The target was a winged helix-turn-helix domain-containing protein from Bacteroidales.

Target sequence: MDIDSIGTWAGEVYKALEKSDTRSLGLKQIKKATKLKKDEIMAAFGWLGREGKIVITQLDEDIVAALVE

Starting nanobody, numbered sequentially along the chain: QVQLQESGGGLVQAGGSLRLSCAASGRTSSILRIGWFRQAPGKEREFVATVLVSGGRPVYADFVKGRFTLSRDNAKNMVYLQMNSLKPEDTAVYYCGAVSLELILKGSDNYQYWGQGTQVTVSS

The two are predicted to dock like this:
Amino acid sequence: MDIDSIGTWAGEVYKALEKSDTRSLGLKQIKKATKLKKDEIMAAFGWLGREGKIVITQLDEDIVAALVE
Amino acid sequence: QVQLQESGGGLVQAGGSLRLSCAASGRTSSILRIGWFRQAPGKEREFVATVLVSGGRPVYADFVKGRFTLSRDNAKNMVYLQMNSLKPEDTAVYYCGAVSLELILKGSDNYQYWGQGTQVTVSS
């Protein structure tokens, strides 16, 4: 895992969110759409969250990411 | 459940303005996103604008080109669509739709709650 890989994963997660009609996906939906593993998606969330591009909502073990825009 | 009610539609001349309102009620704390859509006779429903209830900038369809502004009043569970420089092509029934956190977690990939719509008619 390196910074270039995390940047790539962030781009893939962003595209999945942008393509969805609701601009919001749960973790399971993101795994299916990107074929990334959970730890890769969580790293992408950190990247996108730091950029201010997503908000994260956690409910128990479930996570939803939503585009700010 | 969530209920949505649009208001503010009407007849206006080209170049004019209207302000649409969407009132949300019911389990409003579960709403993640509210958006505006429109449907002209014989056409598919099309996206107009959406906003994340928790914050952020609205997203607009390309045809809006700065003419419409979406705003929100979370304390009142209201979302507004200010429509300026209206054209006859904007004539349609306008709907507000909502997405809930719980339905996204269940795998939904669409807006699940809809109002009944409000007619906007722009005459030349």

All structures and binding changes here were computed from models of the interface, and none was measured.

## Design 1

Substituting L to S at position 32, V to N at position 99 and I to Q at position 104 ranked far worse than the starting nanobody. No reliable pose emerged. Binder L32 had contacted target A66, V99 target T22, and I104 target T22, S24, L25 and V64, so making them all polar probably sacrificed hydrophobic packing.

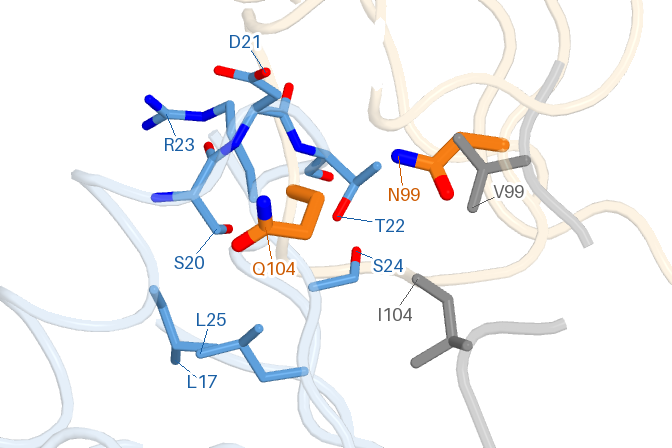
I to Q at 104 and V to N at 99, overlaid on the parent's pose near target T22, S24 and L25, with old side chains gray, new ones orange and the target blue. Only one of the repeated predictions is pictured each time, with dashes for its possible hydrogen bonds; the discussion ignores those that don't recur across predictions.

## Design 2

R to Y at position 33, S to I at position 54 and L to F at position 101 were expected to reduce affinity sharply. The model could not place this binder confidently. In CDR1, R33 had hydrogen-bonded to target S24 and the backbone of T22, R23 and L67, a network tyrosine could hardly reproduce.

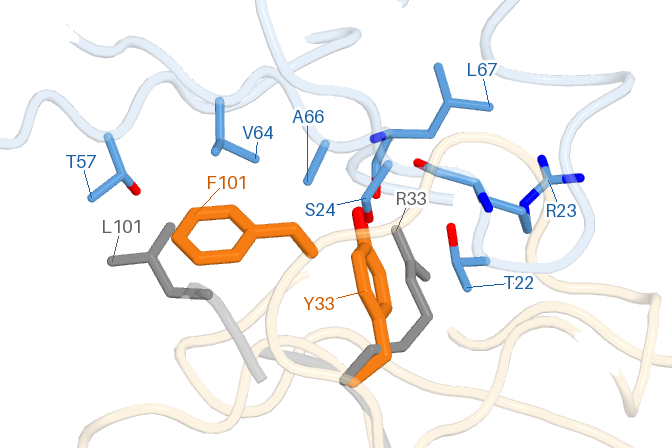
R to Y at 33 and L to F at 101, overlaid on the parent's pose near target T22, S24 and V64.

## Design 3

With I to L at position 31, L to A at position 105 and S to Y at position 108, the design ranked far better and became the parent. In CDR3, A105 kept target D62 but gave up L59 and V64, and the backbone hydrogen bonds to target Q29 disappeared. Neither L31 nor Y108 made steady contact. Binder D109, however, gained packing against target S20 and a hydrogen bond to the D21 backbone, suggesting the loop had settled differently.

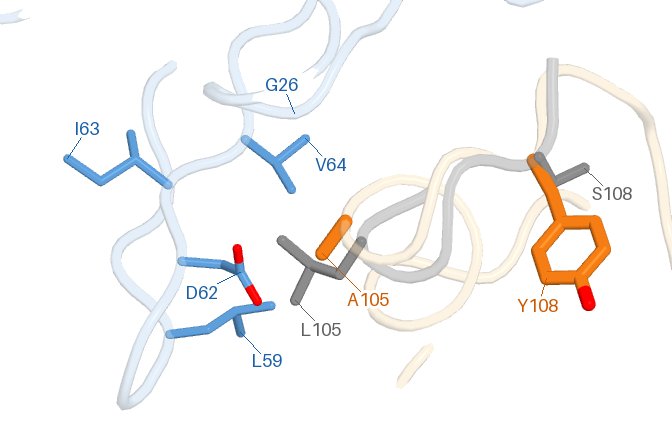
L to A at 105 and S to Y at 108, near target L59, D62 and V64.

## Design 4

L to N at position 32, R to I at position 33 and R to K at position 57 ranked worse. Binder N32 lost target A66, and I33, with no side-chain hydrogen-bond donor, only grazed T22 and S24. A new backbone hydrogen bond between binder K57 and target V68 apparently could not compensate.

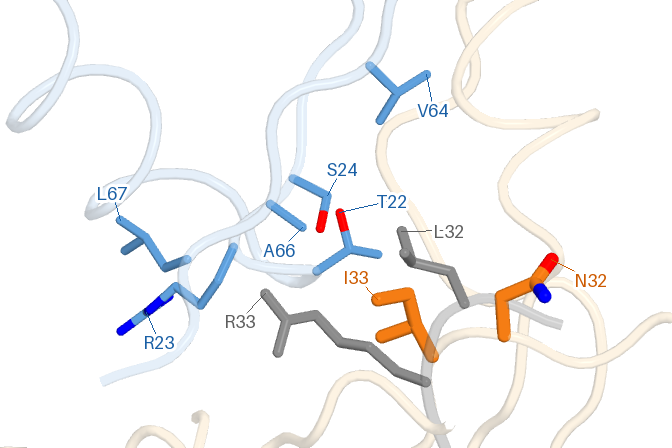
R to I at 33 and L to N at 32, near target T22, S24 and A66.

## Design 5

A large drop in affinity was predicted for L to K at position 32, L to I at position 101 and G to Q at position 107. The pose was uncertain. Lysine may have been a poor partner for the methyl group of target A66.

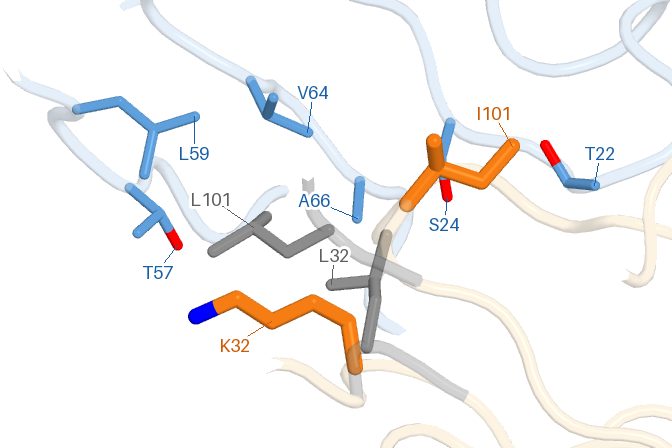
L to I at 101 and L to K at 32, overlaid on the parent's pose near target V64 and A66.

## Design 6

L to D at position 52, L to H at position 101 and D to S at position 109 ranked far worse. No dependable complex was modelled. The replaced leucines had covered target V68 and the T57, L59 and V64 patch, while D109 had hydrogen-bonded to D21 and T22, so several anchors were altered together.

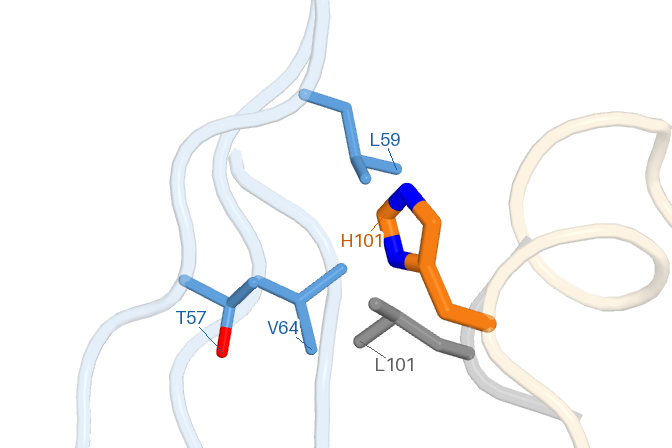
L to H at 101, overlaid on the parent's pose near target T57, L59 and V64.

## Design 7

On its own, L to F at position 32 was expected to reduce affinity greatly. The ring reached target V64 as well as A66, but binder L101 lost target T57 and I104 lost T22. The extra bulk probably displaced neighboring contacts.

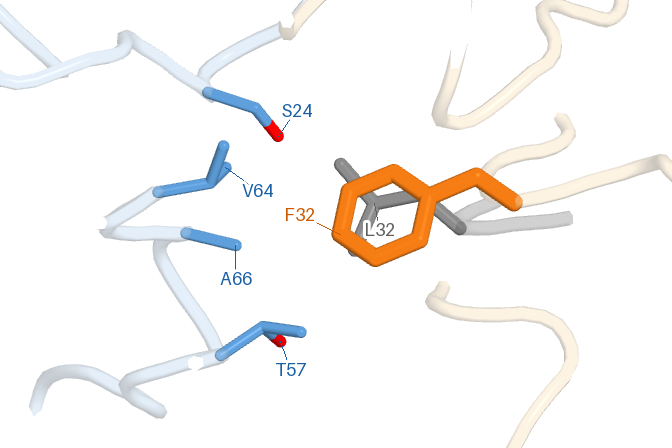
L to F at 32, near target V64 and A66.

## Design 8

The single substitution L to H at position 101 ranked far worse. Histidine hydrogen-bonded to target T57 and kept L59 but lost V64, while binder D109 lost its bond to the target T22 backbone. The new polar contact seemed a poor trade for leucine's fit.

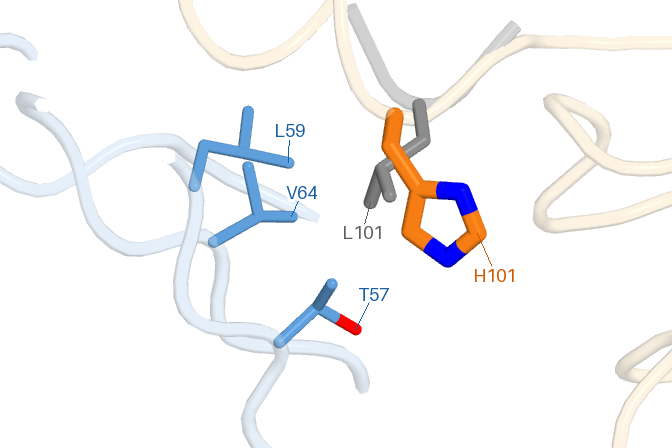
L to H at 101, beside target T57, L59 and V64.

## Design 9

Combining L to Y at position 32, R to Y at position 33 and L to F at position 101 ranked far worse. The binder's placement was unreliable. The rings may have crowded the target surface around V64 and A66, besides removing arginine's hydrogen bonds.

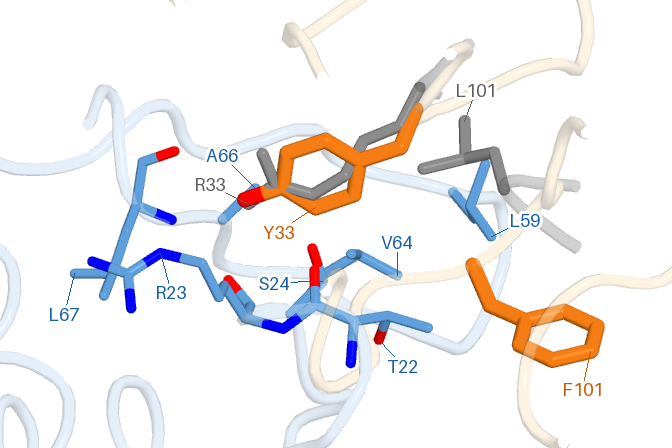
L to F at 101 and R to Y at 33, overlaid on the parent's pose near target S24, V64 and A66.

## Design 10

G to D at position 56, S to D at position 100 and E to S at position 102 were expected to enhance affinity, and this became the parent. Neither aspartate contacted the target steadily, and S102 only brushed target L59, as glutamate had. Any benefit was probably indirect: binder K106 gained target E61, D109 gained L25, and G107 recovered its backbone bond to Q29.

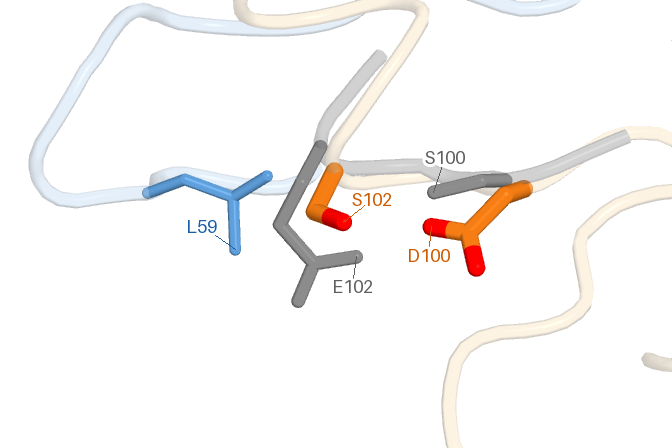
E to S at 102 and S to D at 100, near target L59.

## Design 11

L to K at position 32, L to T at position 101 and Y to S at position 111 ranked far worse. No convincing pose was found. Each substitution removed a hydrophobic side chain from the interface, including binder Y111, which had rested against target T22.

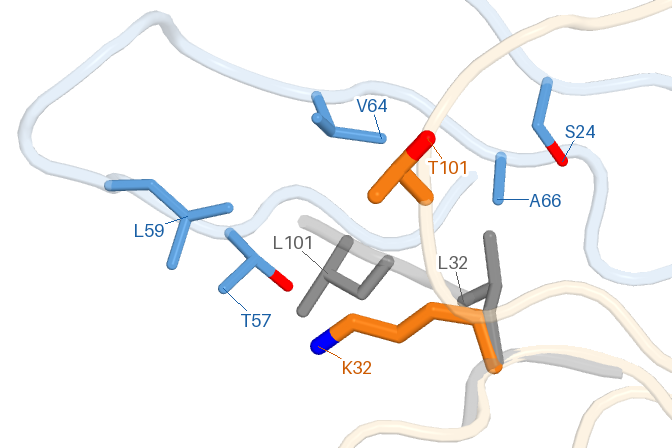
L to T at 101 and L to K at 32, overlaid on the parent's pose near target V64 and A66.

## Design 12

Predicted affinity fell steeply with L to V at position 32, L to Y at position 101 and S to E at position 102. Tyrosine kept leucine's target partners, but the shorter V32 scarcely reached target A66, and binder R33 lost its bond to target S24. Looser CDR1 packing may have contributed.

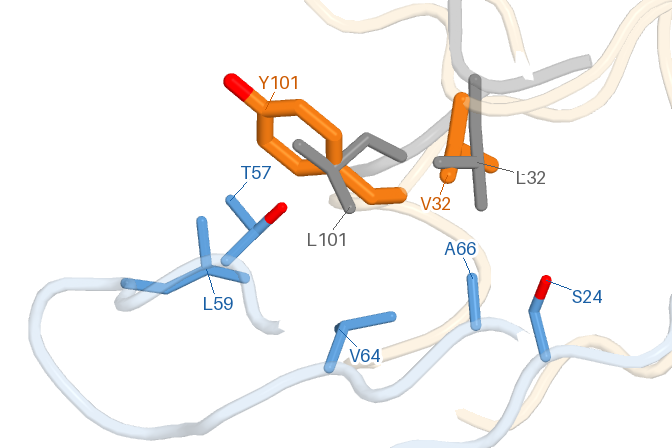
L to Y at 101 and L to V at 32, near target L59, V64 and A66.

## Design 13

V to W at position 53 ranked better and was carried forward as the parent. Neither residue at this CDR2 position made steady target contact, and binder R33 merely stopped packing against target R23. The contacts did not explain the gain.

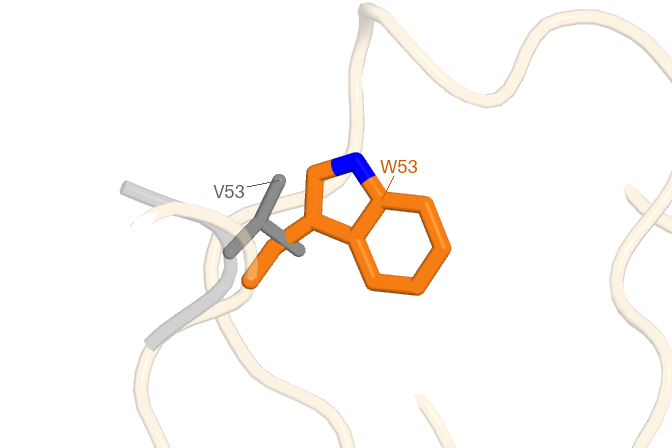
V to W at 53, with no target residue close enough to draw.

## Design 14

R to W at position 33, G to T at position 107 and D to K at position 109 were expected to reduce affinity severely. The complex could not be modelled with confidence. Binder R33 and D109 had both hydrogen-bonded to the target loop around T22, and their replacements probably could not match that geometry.

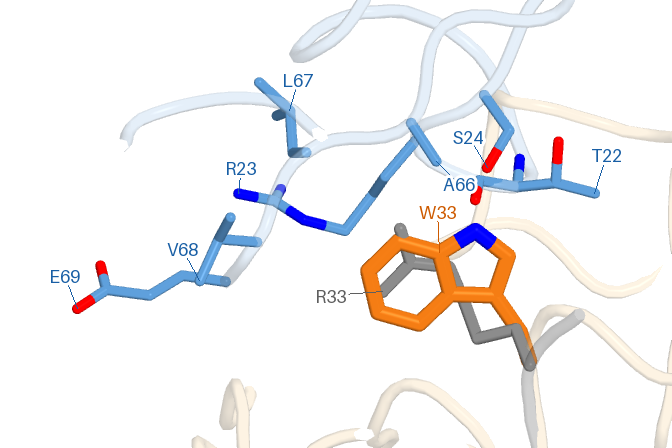
R to W at 33, overlaid on the parent's pose near target T22, R23, S24 and L67.

## Design 15

A to P at position 105 ranked far worse. Proline added target E61, D62 and V64 to alanine's L59 contact, yet binder I104 lost target T22 and S24, and K106 lost E61. Its rigid backbone may have pulled CDR3 out of position.

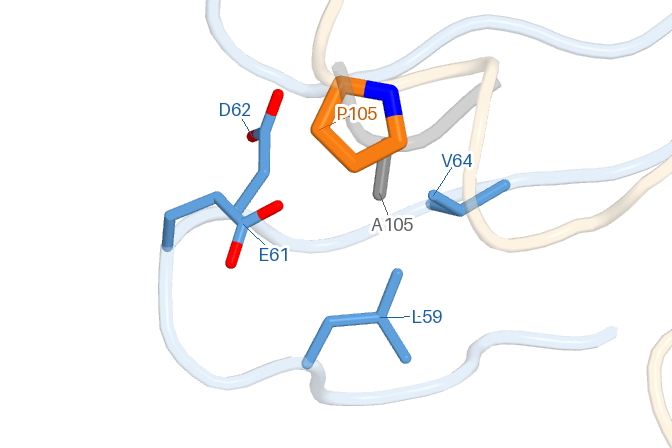
A to P at 105, near target L59, E61, D62 and V64.

## Design 16

The design carrying R to E at position 33, L to M at position 101 and G to H at position 107 ranked far worse. Its pose remained unresolved. Although glutamate might seem suited to target R23 nearby, it could not donate hydrogen bonds to the target backbone as arginine could.

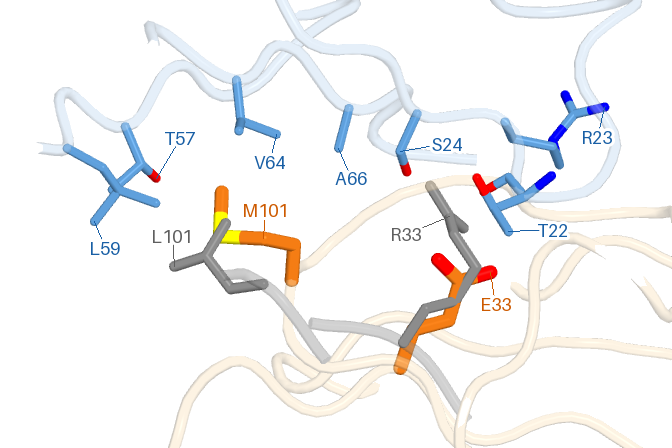
R to E at 33 and L to M at 101, overlaid on the parent's pose near target R23, S24 and V64.

## Design 17

S to N at position 30, L to E at position 101 and S to E at position 102 ranked about level with the parent, which was retained. Like histidine earlier, binder E101 hydrogen-bonded to target T57, but it also preserved packing against L59 and V64. That may explain why a charge was tolerated here, even though binder R33 lost its bond to target S24.

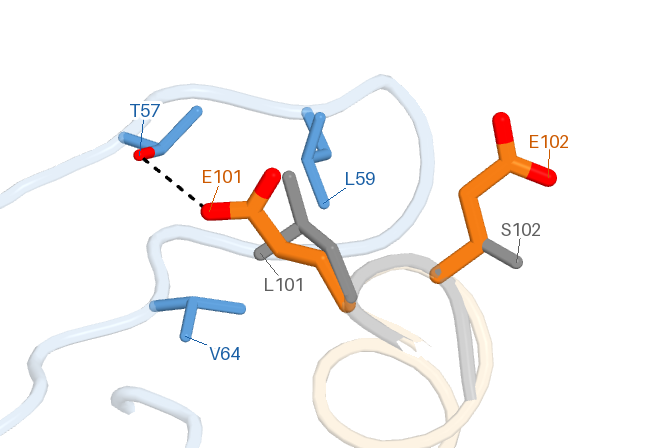
L to E at 101 and S to E at 102, near target T57, L59 and V64.

## Design 18

R to W at position 57, I to R at position 104 and D to Y at position 109 ranked far worse. No trustworthy pose resulted. Binder R57 could no longer form its salt bridge with target E69, and a long, charged side chain probably fitted poorly where I104 had met target L25 and V64.

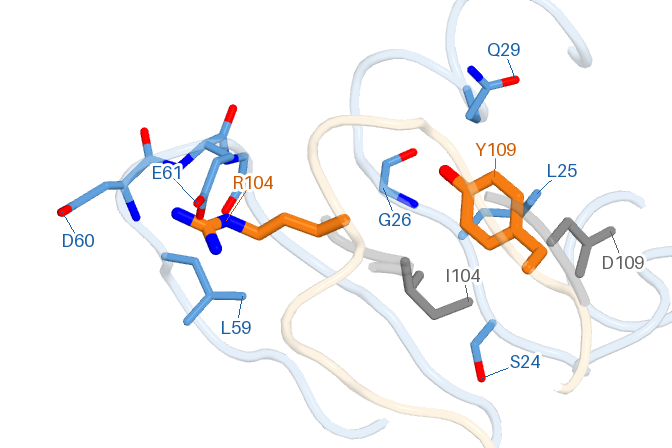
I to R at 104 and D to Y at 109, overlaid on the parent's pose near target S24, L25 and L59.

## Design 19

L to H at position 52, R to P at position 57 and S to K at position 102 were expected to reduce affinity greatly. The binding arrangement was uncertain. CDR2 lost the leucine covering target V55 and V68 and the arginine paired with E69, and either could have mattered.

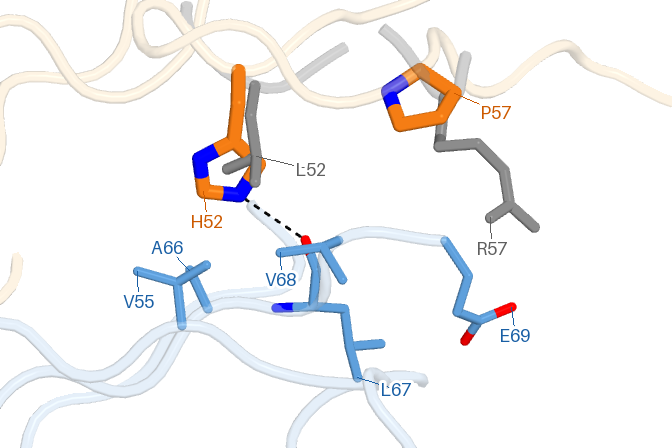
L to H at 52 and R to P at 57, overlaid on the parent's pose near target V55, V68 and E69.

## What the predictions favor

Design 13 was the best overall, accumulating the substitutions of designs 3, 10 and 13. It ranked far better than the starting nanobody and had a confidently predicted interface.

Final sequence: QVQLQESGGGLVQAGGSLRLSCAASGRTSSLLRIGWFRQAPGKEREFVATVLWSGDRPVYADFVKGRFTLSRDNAKNMVYLQMNSLKPEDTAVYYCGAVDLSLIAKGYDNYQYWGQGTQVTVSS

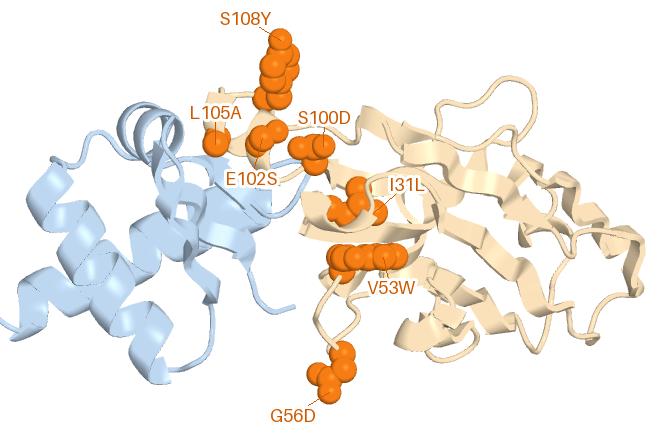
The final complex, with the target pale blue, the binder pale orange and side chains differing from the start as orange spheres.

The predictions favored medium-sized aliphatic side chains against the target's strands: binder L32 on A66, L52 on V55 and V68, L101 on T57, L59 and V64, and I104 on L25 and V64. Glutamate was also tolerated at 101, in a design that preserved that packing.

At the target's S20 to S24 stretch, they favored hydrogen bonds from binder R33 and D109, despite nearby like charges, with V99 and Y111 against T22. Binder R57 supplied a positive partner for target E69. Most of these positions were changed only in combination or not at all, so their individual importance remained an inference.

The clearest things to avoid were phenylalanine at 32, histidine at 101 and proline in place of the small A105, each of which ranked far worse alone. Every design replacing L32 or R33 also ranked lower. The predicted gains came from designs that kept the central contacts and changed residues at or beyond the interface's edge.